# Minibinder designs against a (4Fe-4S)-binding protein

The target is a (4Fe-4S)-binding protein from Gemmatimonadota, possibly one domain of it.

Target sequence: MDETDRLNASAGGCGAPPEPQDRNRAPAGLTREYRSGHVSVLWFAERCIHAADCIRLLPQVFDPERRPWVDVDAADADAIARAVLACPTGALQLGPHPTGPREPVPEGTTVTTVRNGPDFVRGPAEVRDASGGLIREDTRMALCRCGKSAHMPFCDNAHRATRFRDPGAFPAPPAADS

Starting binder: SIIRRIRRAIAEGGPEEMRRLAAESRREAYREAREELSPEEYDDFLEYFNMLLARYYEDDEDYDY

The predicted pose of the binder on its target:
């Protein structure tokens, strides 16, 4: 029904443009925003699976021993953006900013099975429940493979706690005459 | 109790107590924090606790990320 609603809105003669203009409204599930005059970094703590790329790439910005742990004045906006976009689950994202870098929307979507871990989704995707209701629309997400997440269908790092084991390598499809 | 330790650590017990909780009782700490803390307390817990876990796992060779 959502596809029909989008089509009907454009055809219904209502001239209101689809502009997401409320920059002060927090996205659902947001833990913190770290904002400066050059960048906005959004933190969704429950999406973090401790890949630690942010800490490795920019330890002056992302320091787990500091309160707050993110200091967006410690590096330039492009460096911060590169470190944020390295986060595989979207636990860190670039927020709306009038002059700073914005979260990109890649043209394609891939799903990568990770050894002993989740499926990483990169690119625009919708995750929907069994009734077709939209759960999340995003460009970086991690989906549970271990079956033990408390936030199904998304990874919540339970695969580490339960020591889930799967190499993420799969046999070639069988030959056509099999 | 775990929840009393969490509340104390949030109120400036320091990252050392959160590190101990992460090493000793991480699953139980998440569960009790989600069940017992106010939304604001829970956001503070997540900021501290998740960040210390990132350090705890950073050299784990069992994973490709």
């Amino acid at each position: 029904m959502d596809e029909t609603d989008r089509l009907n809105a454009s055809a219904g003669g209502c001239g209101a443009p689809p502009e997401p203009q409320d920059r002060n409204r927090a996205p659902a599930g947001l833990t913190r925003e770290y904002r400066s005059g050059h960048v906005s970094v959004l933190w969704f703590a429950e999406r973090c699976i401790h890949a630690a790329d942010c800490i490795r790439l920019l330890p002056q910005v992302f320091d787990p021993e500091r309160r707050p742990w993110v200091d967006v004045d410690a590096a330039d906006a492009d460096a911060i953006a590169r470190a944020v976009l390295a986060c595989p689950t979207g636990a860190l994202q670039l927020g709306p900013h009038p002059t700073g870098p914005r979260e990109p929307v890649p043209e394609g979507t891939t799903v990568t099975t990770v050894r002993n871990g989740p499926d990483f989704v990169r690119g625009p995707a919708e995750v929907r429940d069994a009734s077709g209701g939209l759960i999340r629309e995003d460009t970086r997400m991690a989906l549970c493979r271990c079956g033990k997440s408390a936030h199904m269908p998304f990874c919540d790092n339970a695969h580490r706690a339960t020591r889930f084991r799967d190499p993420g390598a799969f046999p070639a499809p069988p030959a056509a005459d099999s | 109790s775990i929840i009393r330790r969490i509340r104390r650590a949030i109120a400036e017990g320091g990252p050392e107590e959160m590190r101990r909780l992460a090493a000793e009782s991480r699953r139980e700490a998440y569960r009790e924090a989600r069940e017992e803390l106010s939304p604001e307390e829970y956001d503070d817990f997540l900021e501290y606790f998740n960040m210390l876990l990132a350090r705890y796992y950073e050299d784990d060779e069992d994973y490709d990320y």

All structures and binding effects here are inferred by computation, not observed.

## Binder helices 2 and 3 and the adjoining loops

In silico, D44→E/M51→I should lower affinity relative to the starting binder, our first working design. In helix 3, an acid lengthens and a flexible methionine becomes β-branched. Neither binder has a reliable placement on the target, so contacts offer no explanation.

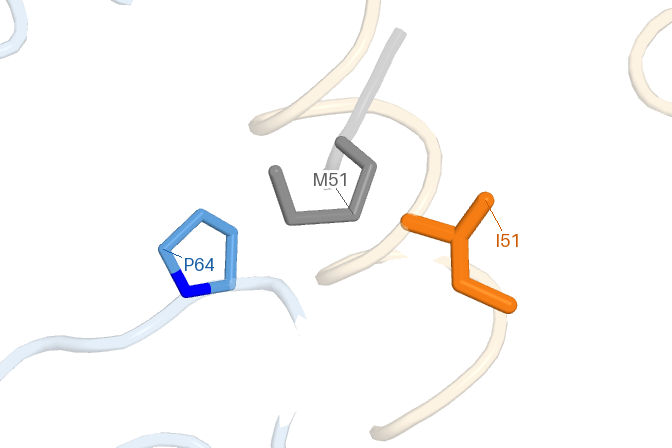
M51→I near target P64, with the old binder overlaid on the new pose; close-ups show old side chains in gray, new ones in orange and target residues in blue. In every panel, a dashed line is a polar contact in that particular model; the discussion ignores those that don't recur across predictions.

R34→Q/L53→Y is predicted to weaken affinity. Helix 2 loses a positive charge and helix 3 gains an aromatic ring. The binding geometry stays uncertain, and the two effects cannot be separated.

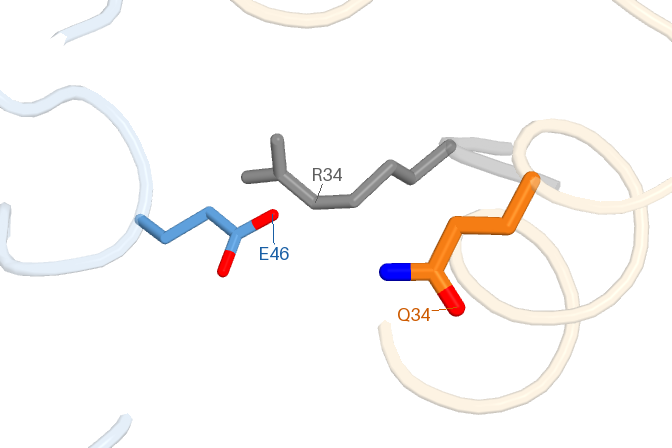
R34→Q near target E46, with the old binder overlaid on the new pose.

Modelled binding by the M51→L/D60→E variant trails that of the working design. Both substitutions are conservative, keeping a hydrophobe in helix 3 and an acid in the tail, and neither has dependable contacts to interpret.

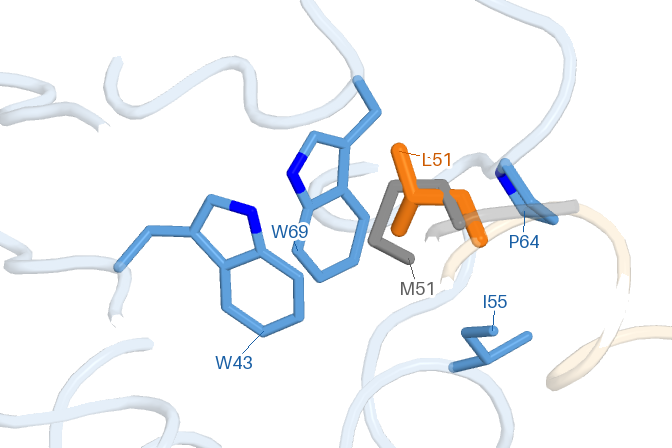
M51→L with target W43, I55, P64 and W69.

If the binder takes on S38→G/R55→K, its predicted engagement is impaired. Glycine may loosen the loop before helix 3, while lysine keeps the charge within that helix. Without a settled pose, the cause remains open.

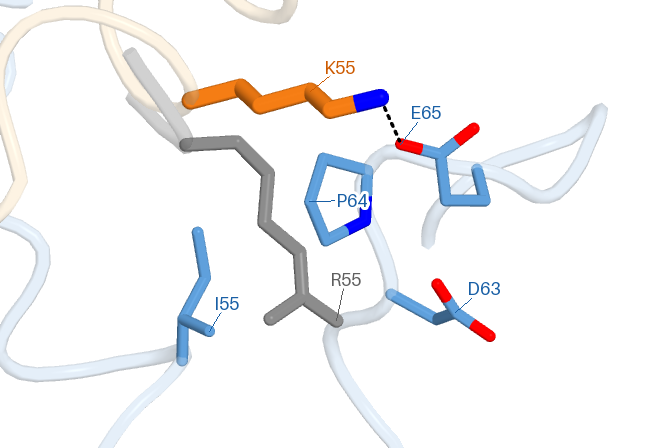
R55→K with target I55, D63, P64 and E65.

L46→A/R55→Y is expected to weaken binding. Helix 3 is trimmed at one position and trades a charge for a ring at another. The model cannot place either with confidence.

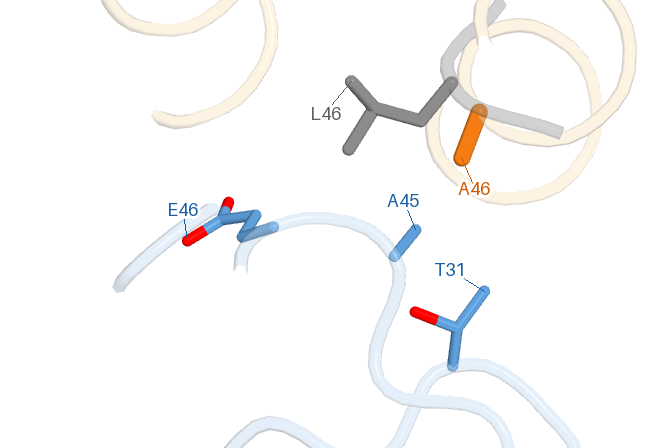
L46→A with target T31, A45 and E46.

In silico, R34→H/D62→M should reduce affinity. The pair removes a full positive charge from helix 2 and a negative one from the tail, but no trustworthy contacts show whether either matters.

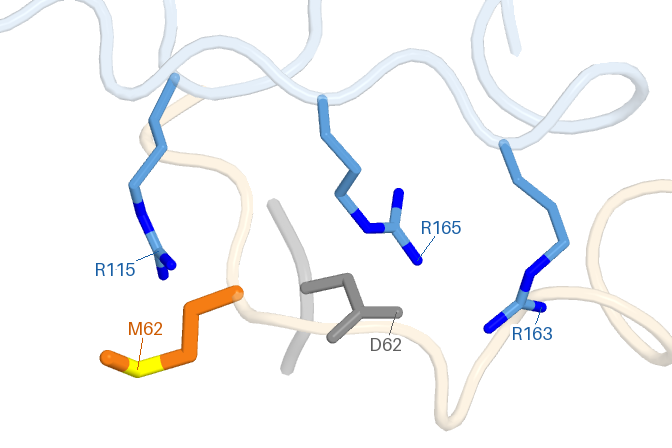
D62→M with target R115, R163 and R165.

For R34→L/Y48→R, the prediction is weaker affinity. Arginine leaves helix 2 and appears in helix 3, and docking is still unresolved. Every replacement of binder R34 so far has had a partner substitution, so its own cost is unknown.

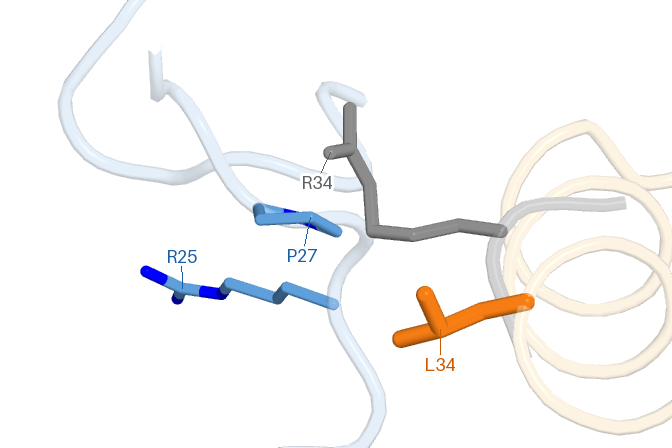
R34→L near target R25 and P27, with the old binder overlaid on the new pose.

## Helix 3 and the C-terminal tail

Computed binding by the M51→L/Y65→R variant falls short of the working design's. The helix 3 leucine is now paired with a cation in place of the terminal aromatic. Again, no firm pose accounts for the result.

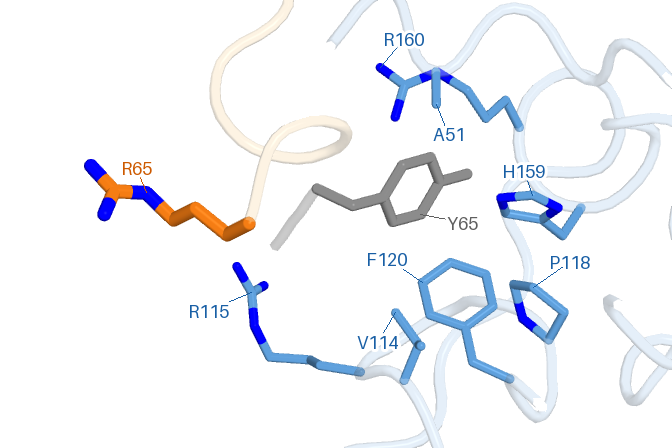
Y65→R with target A51, V114, R115, P118, F120, H159 and R160.

If the binder takes on N50→S, its predicted engagement is about the same. This helix 3 position, previously without a reliable placement, now lies in glancing contact with target W43, A45 and H50. The smaller polar side chain seems tolerated but insufficient alone, and the starting binder remains the working design.

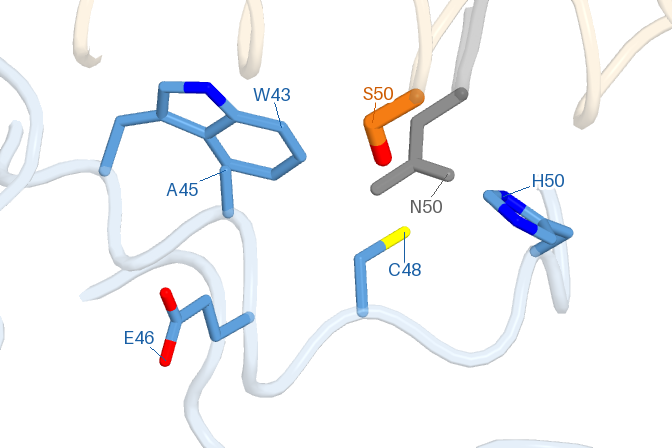
N50→S with target W43, A45, E46, C48 and H50.

L53→R is expected to weaken binding. As a lone substitution, it suggests that this helix 3 position suits a hydrophobe better than a long cation. The pose is too uncertain to say whether the fold or the interface suffers.

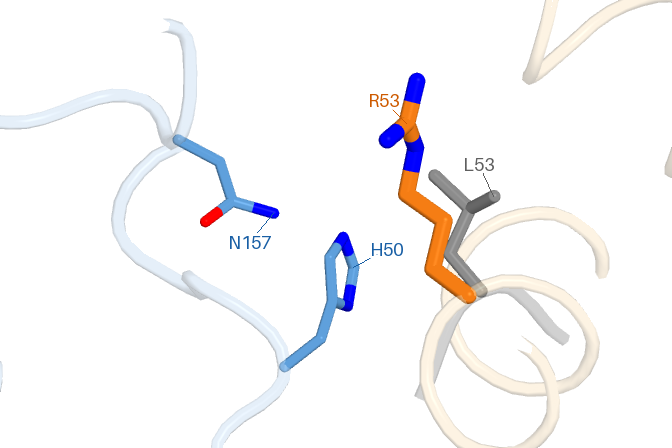
L53→R with target H50 and N157.

In silico, E12→W/Y57→E should lower affinity. The loop after helix 1 gains a large ring, while helix 3 exchanges one for an acid. There are no credible contacts to apportion the loss.

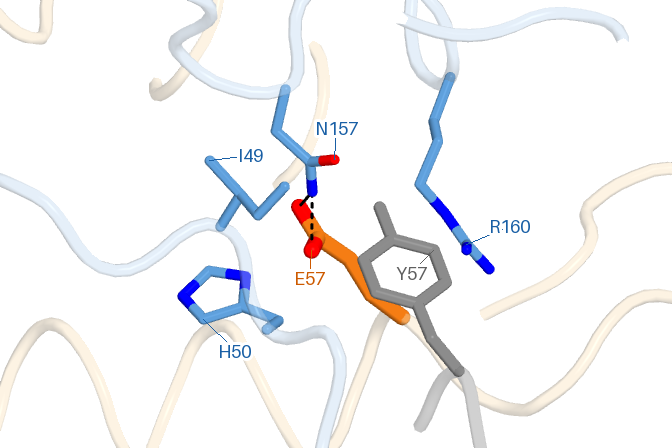
Y57→E with target I49, H50, N157 and R160.

L46→F/Y65→E carries a prediction of weaker affinity. It adds bulk to helix 3 and makes the tail more acidic still. The binder's position stays ill-defined, leaving the drop unexplained.

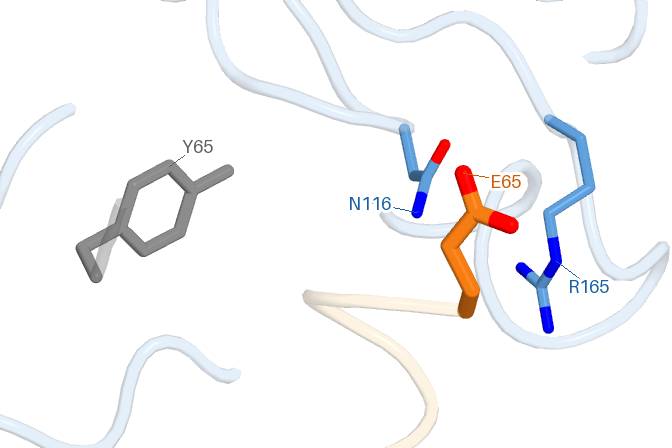
Y65→E near target N116 and R165, with the old binder overlaid on the new pose.

## Helix 3 along the target surface

Modelled binding by the Y48→D/N50→S variant surpasses that of the working design, which it replaces. Where no contacts could be assigned before, binder D48 forms a salt bridge with target R67, and binder S50 rests against target W43.

Since N50→S alone changes little, the aspartate probably makes the difference, though it may need the serine beside it. A carboxylate complements the target's loop arginine as tyrosine cannot, and may help fix the orientation of helix 3.

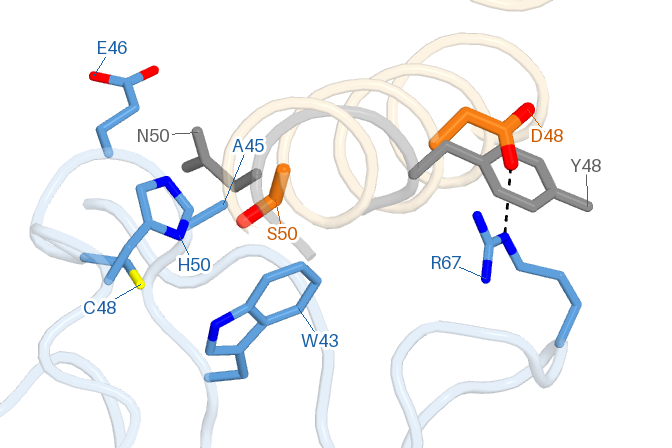
Y48→D/N50→S with target W43, A45, E46, C48, H50 and R67.

If the binder takes on R55→K, its engagement will likely be preserved in the model. The helix 3 arginine lies against target E65 and forms a salt bridge with it. Lysine does both and also contacts target P64. Either cation appears to serve, and the working design keeps arginine.

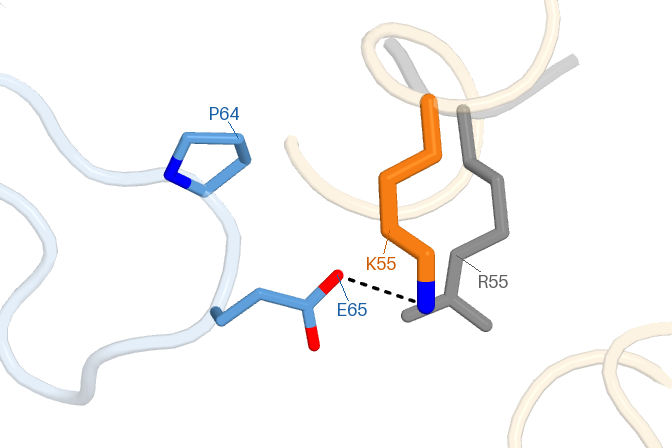
R55→K with target P64 and E65.

L46→A is expected to improve binding greatly, and it enters the working design. The leucine in helix 3 packs against target T31 and A45, whereas alanine only grazes these and target W43. The tail shifts too: the backbone of binder E61 gains a hydrogen bond to target R115, and binder D64 forms a salt bridge with the same arginine. Binder Y63 loses its hydrogen bond to the backbone of target H159.

Less local packing thus accompanies better predicted binding, perhaps because leucine crowds this spot and a methyl group lets the binder seat more comfortably. The same substitution fared worse alongside R55→Y in the starting binder, so its benefit apparently depends on the surrounding sequence.

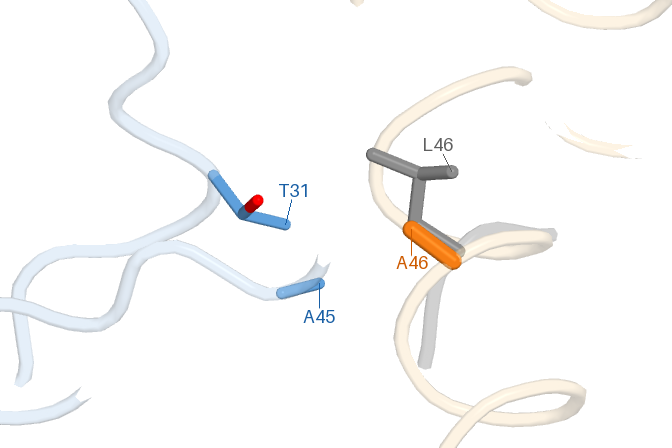
L46→A with target T31 and A45.

## Polar and aromatic contacts across the binding face

In silico, R26→Q/D48→I should lower affinity sharply. In helix 2, binder R26 hydrogen-bonds to the backbone of target E46, C48 and D156 and lies against target D156 and N157. Glutamine merely brushes target C48, D156 and N157. In helix 3, isoleucine still touches target R67 but cannot keep the aspartate's salt bridge.

Binder E47 gains a hydrogen bond to target Y34, but binder E47 and M51 both stop packing against target R67, and the tail's E61 loses its backbone bond to target R115. Two polar anchors disappear together, which plausibly explains the large drop without revealing the share of each. The working design retains both.

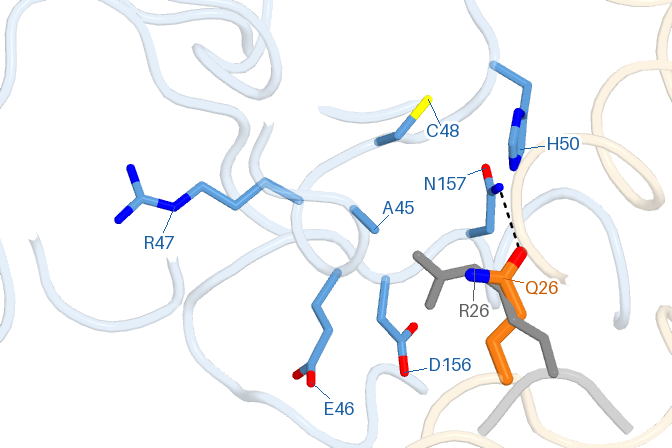
R26→Q with target A45, E46, R47, C48, H50, D156 and N157.

Y57→A is predicted to weaken affinity and is not kept. The helix 3 tyrosine packs against target H50 and R160, while alanine hardly reaches the histidine. Binder S50 gains hydrogen bonds to target H50 and binder A54 settles against it. However, binder R26 loses its bond to the backbone of target E46, and binder D60 its salt bridge with target R160.

The new contacts apparently do not compensate. A broad ring seems suited to lying between a histidine and an arginine, consistent with the earlier decline when glutamate occupied this position in a double substitution.

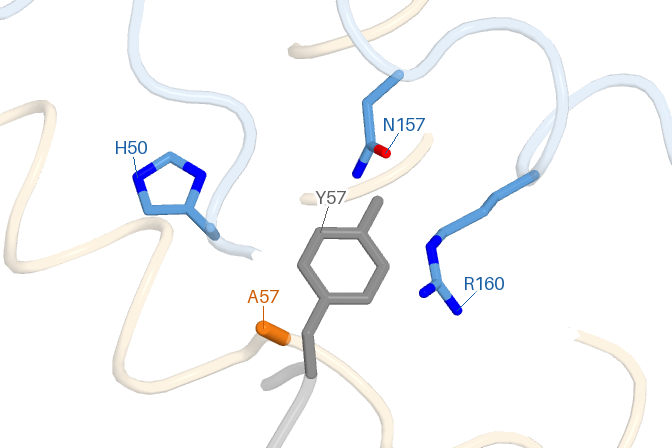
Y57→A with target H50, N157 and R160.

Computed binding by the I6→V/D43→Q variant exceeds that of the working design, and both substitutions are carried forward. Position 6, in helix 1, makes no lasting target contact with either residue. In helix 3, the aspartate forms a salt bridge with target R23 and packs against target T31. Glutamine instead hydrogen-bonds to the backbone of target T31 and lies against target R32.

Helix 2 gains contacts: binder R27 and R34 bond to the backbone of target A150 and G29, respectively, and binder Y30 meets target A45. Binder R26 loses its bond to the backbone of target D156, binder D44 its salt bridge with target R32, and binder E47 its packing on target R67. The longer, neutral amide may fit the target's strand better, but a contribution from valine through the fold cannot be excluded.

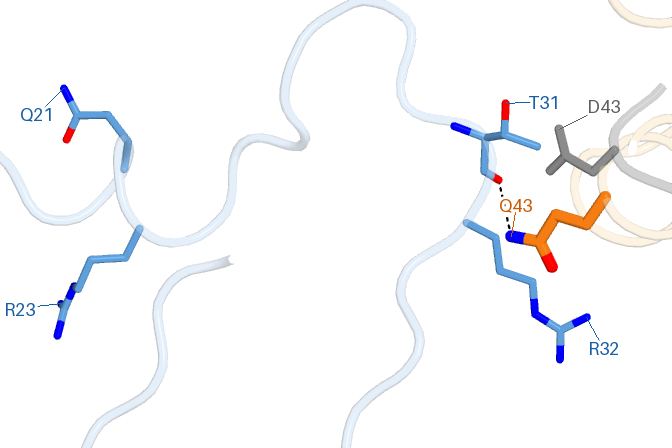
D43→Q with target Q21, R23, T31 and R32.

## The assembled interface

The best design overall carries I6→V/D43→Q/L46→A/Y48→D/N50→S. It is predicted to bind far better than the starting binder, with a confidently modelled interface.

Final binder: SIIRRVRRAIAEGGPEEMRRLAAESRREAYREAREELSPEEYQDFAEDFSMLLARYYEDDEDYDY

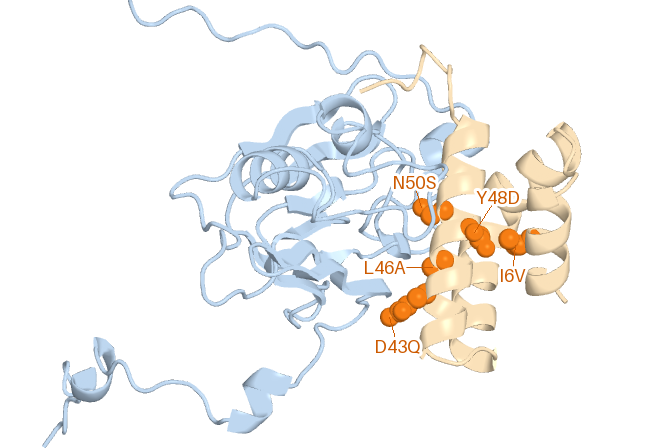
The final complex, with the target in pale blue, the binder in pale orange and side chains that differ from the start as orange spheres.

The predictions favor a helix 3 that combines acids, small residues and hydrophobes. Binder D48 pairs with target R67, and binder E47 with target R32 while also contacting target Y34, W43 and W69. Alanine suits binder position 46, serine fits against target W43 at position 50, and glutamine at position 43 reaches the backbone of target T31. Binder M51 packs against target P64, R67 and W69, while binder L53, A54 and Y57 gather around target H50.

On helix 2, the models favor arginines at positions 26, 27 and 34, all bonding to the target's backbone. Binder R34 also pairs with target E46, which binder Y30 and Y42 contact as well. In the tail, binder D60 and D62 meet target R163, with the latter also reaching target R165, and binder Y63 and Y65 lie by target H159. Most of these roles rest on the modelled structure rather than on isolated substitutions.

The predictions argue against leucine at binder position 46 once D48 and S50 are present, arginine at 53, removing the ring at 57, and giving up R26 and D48 together.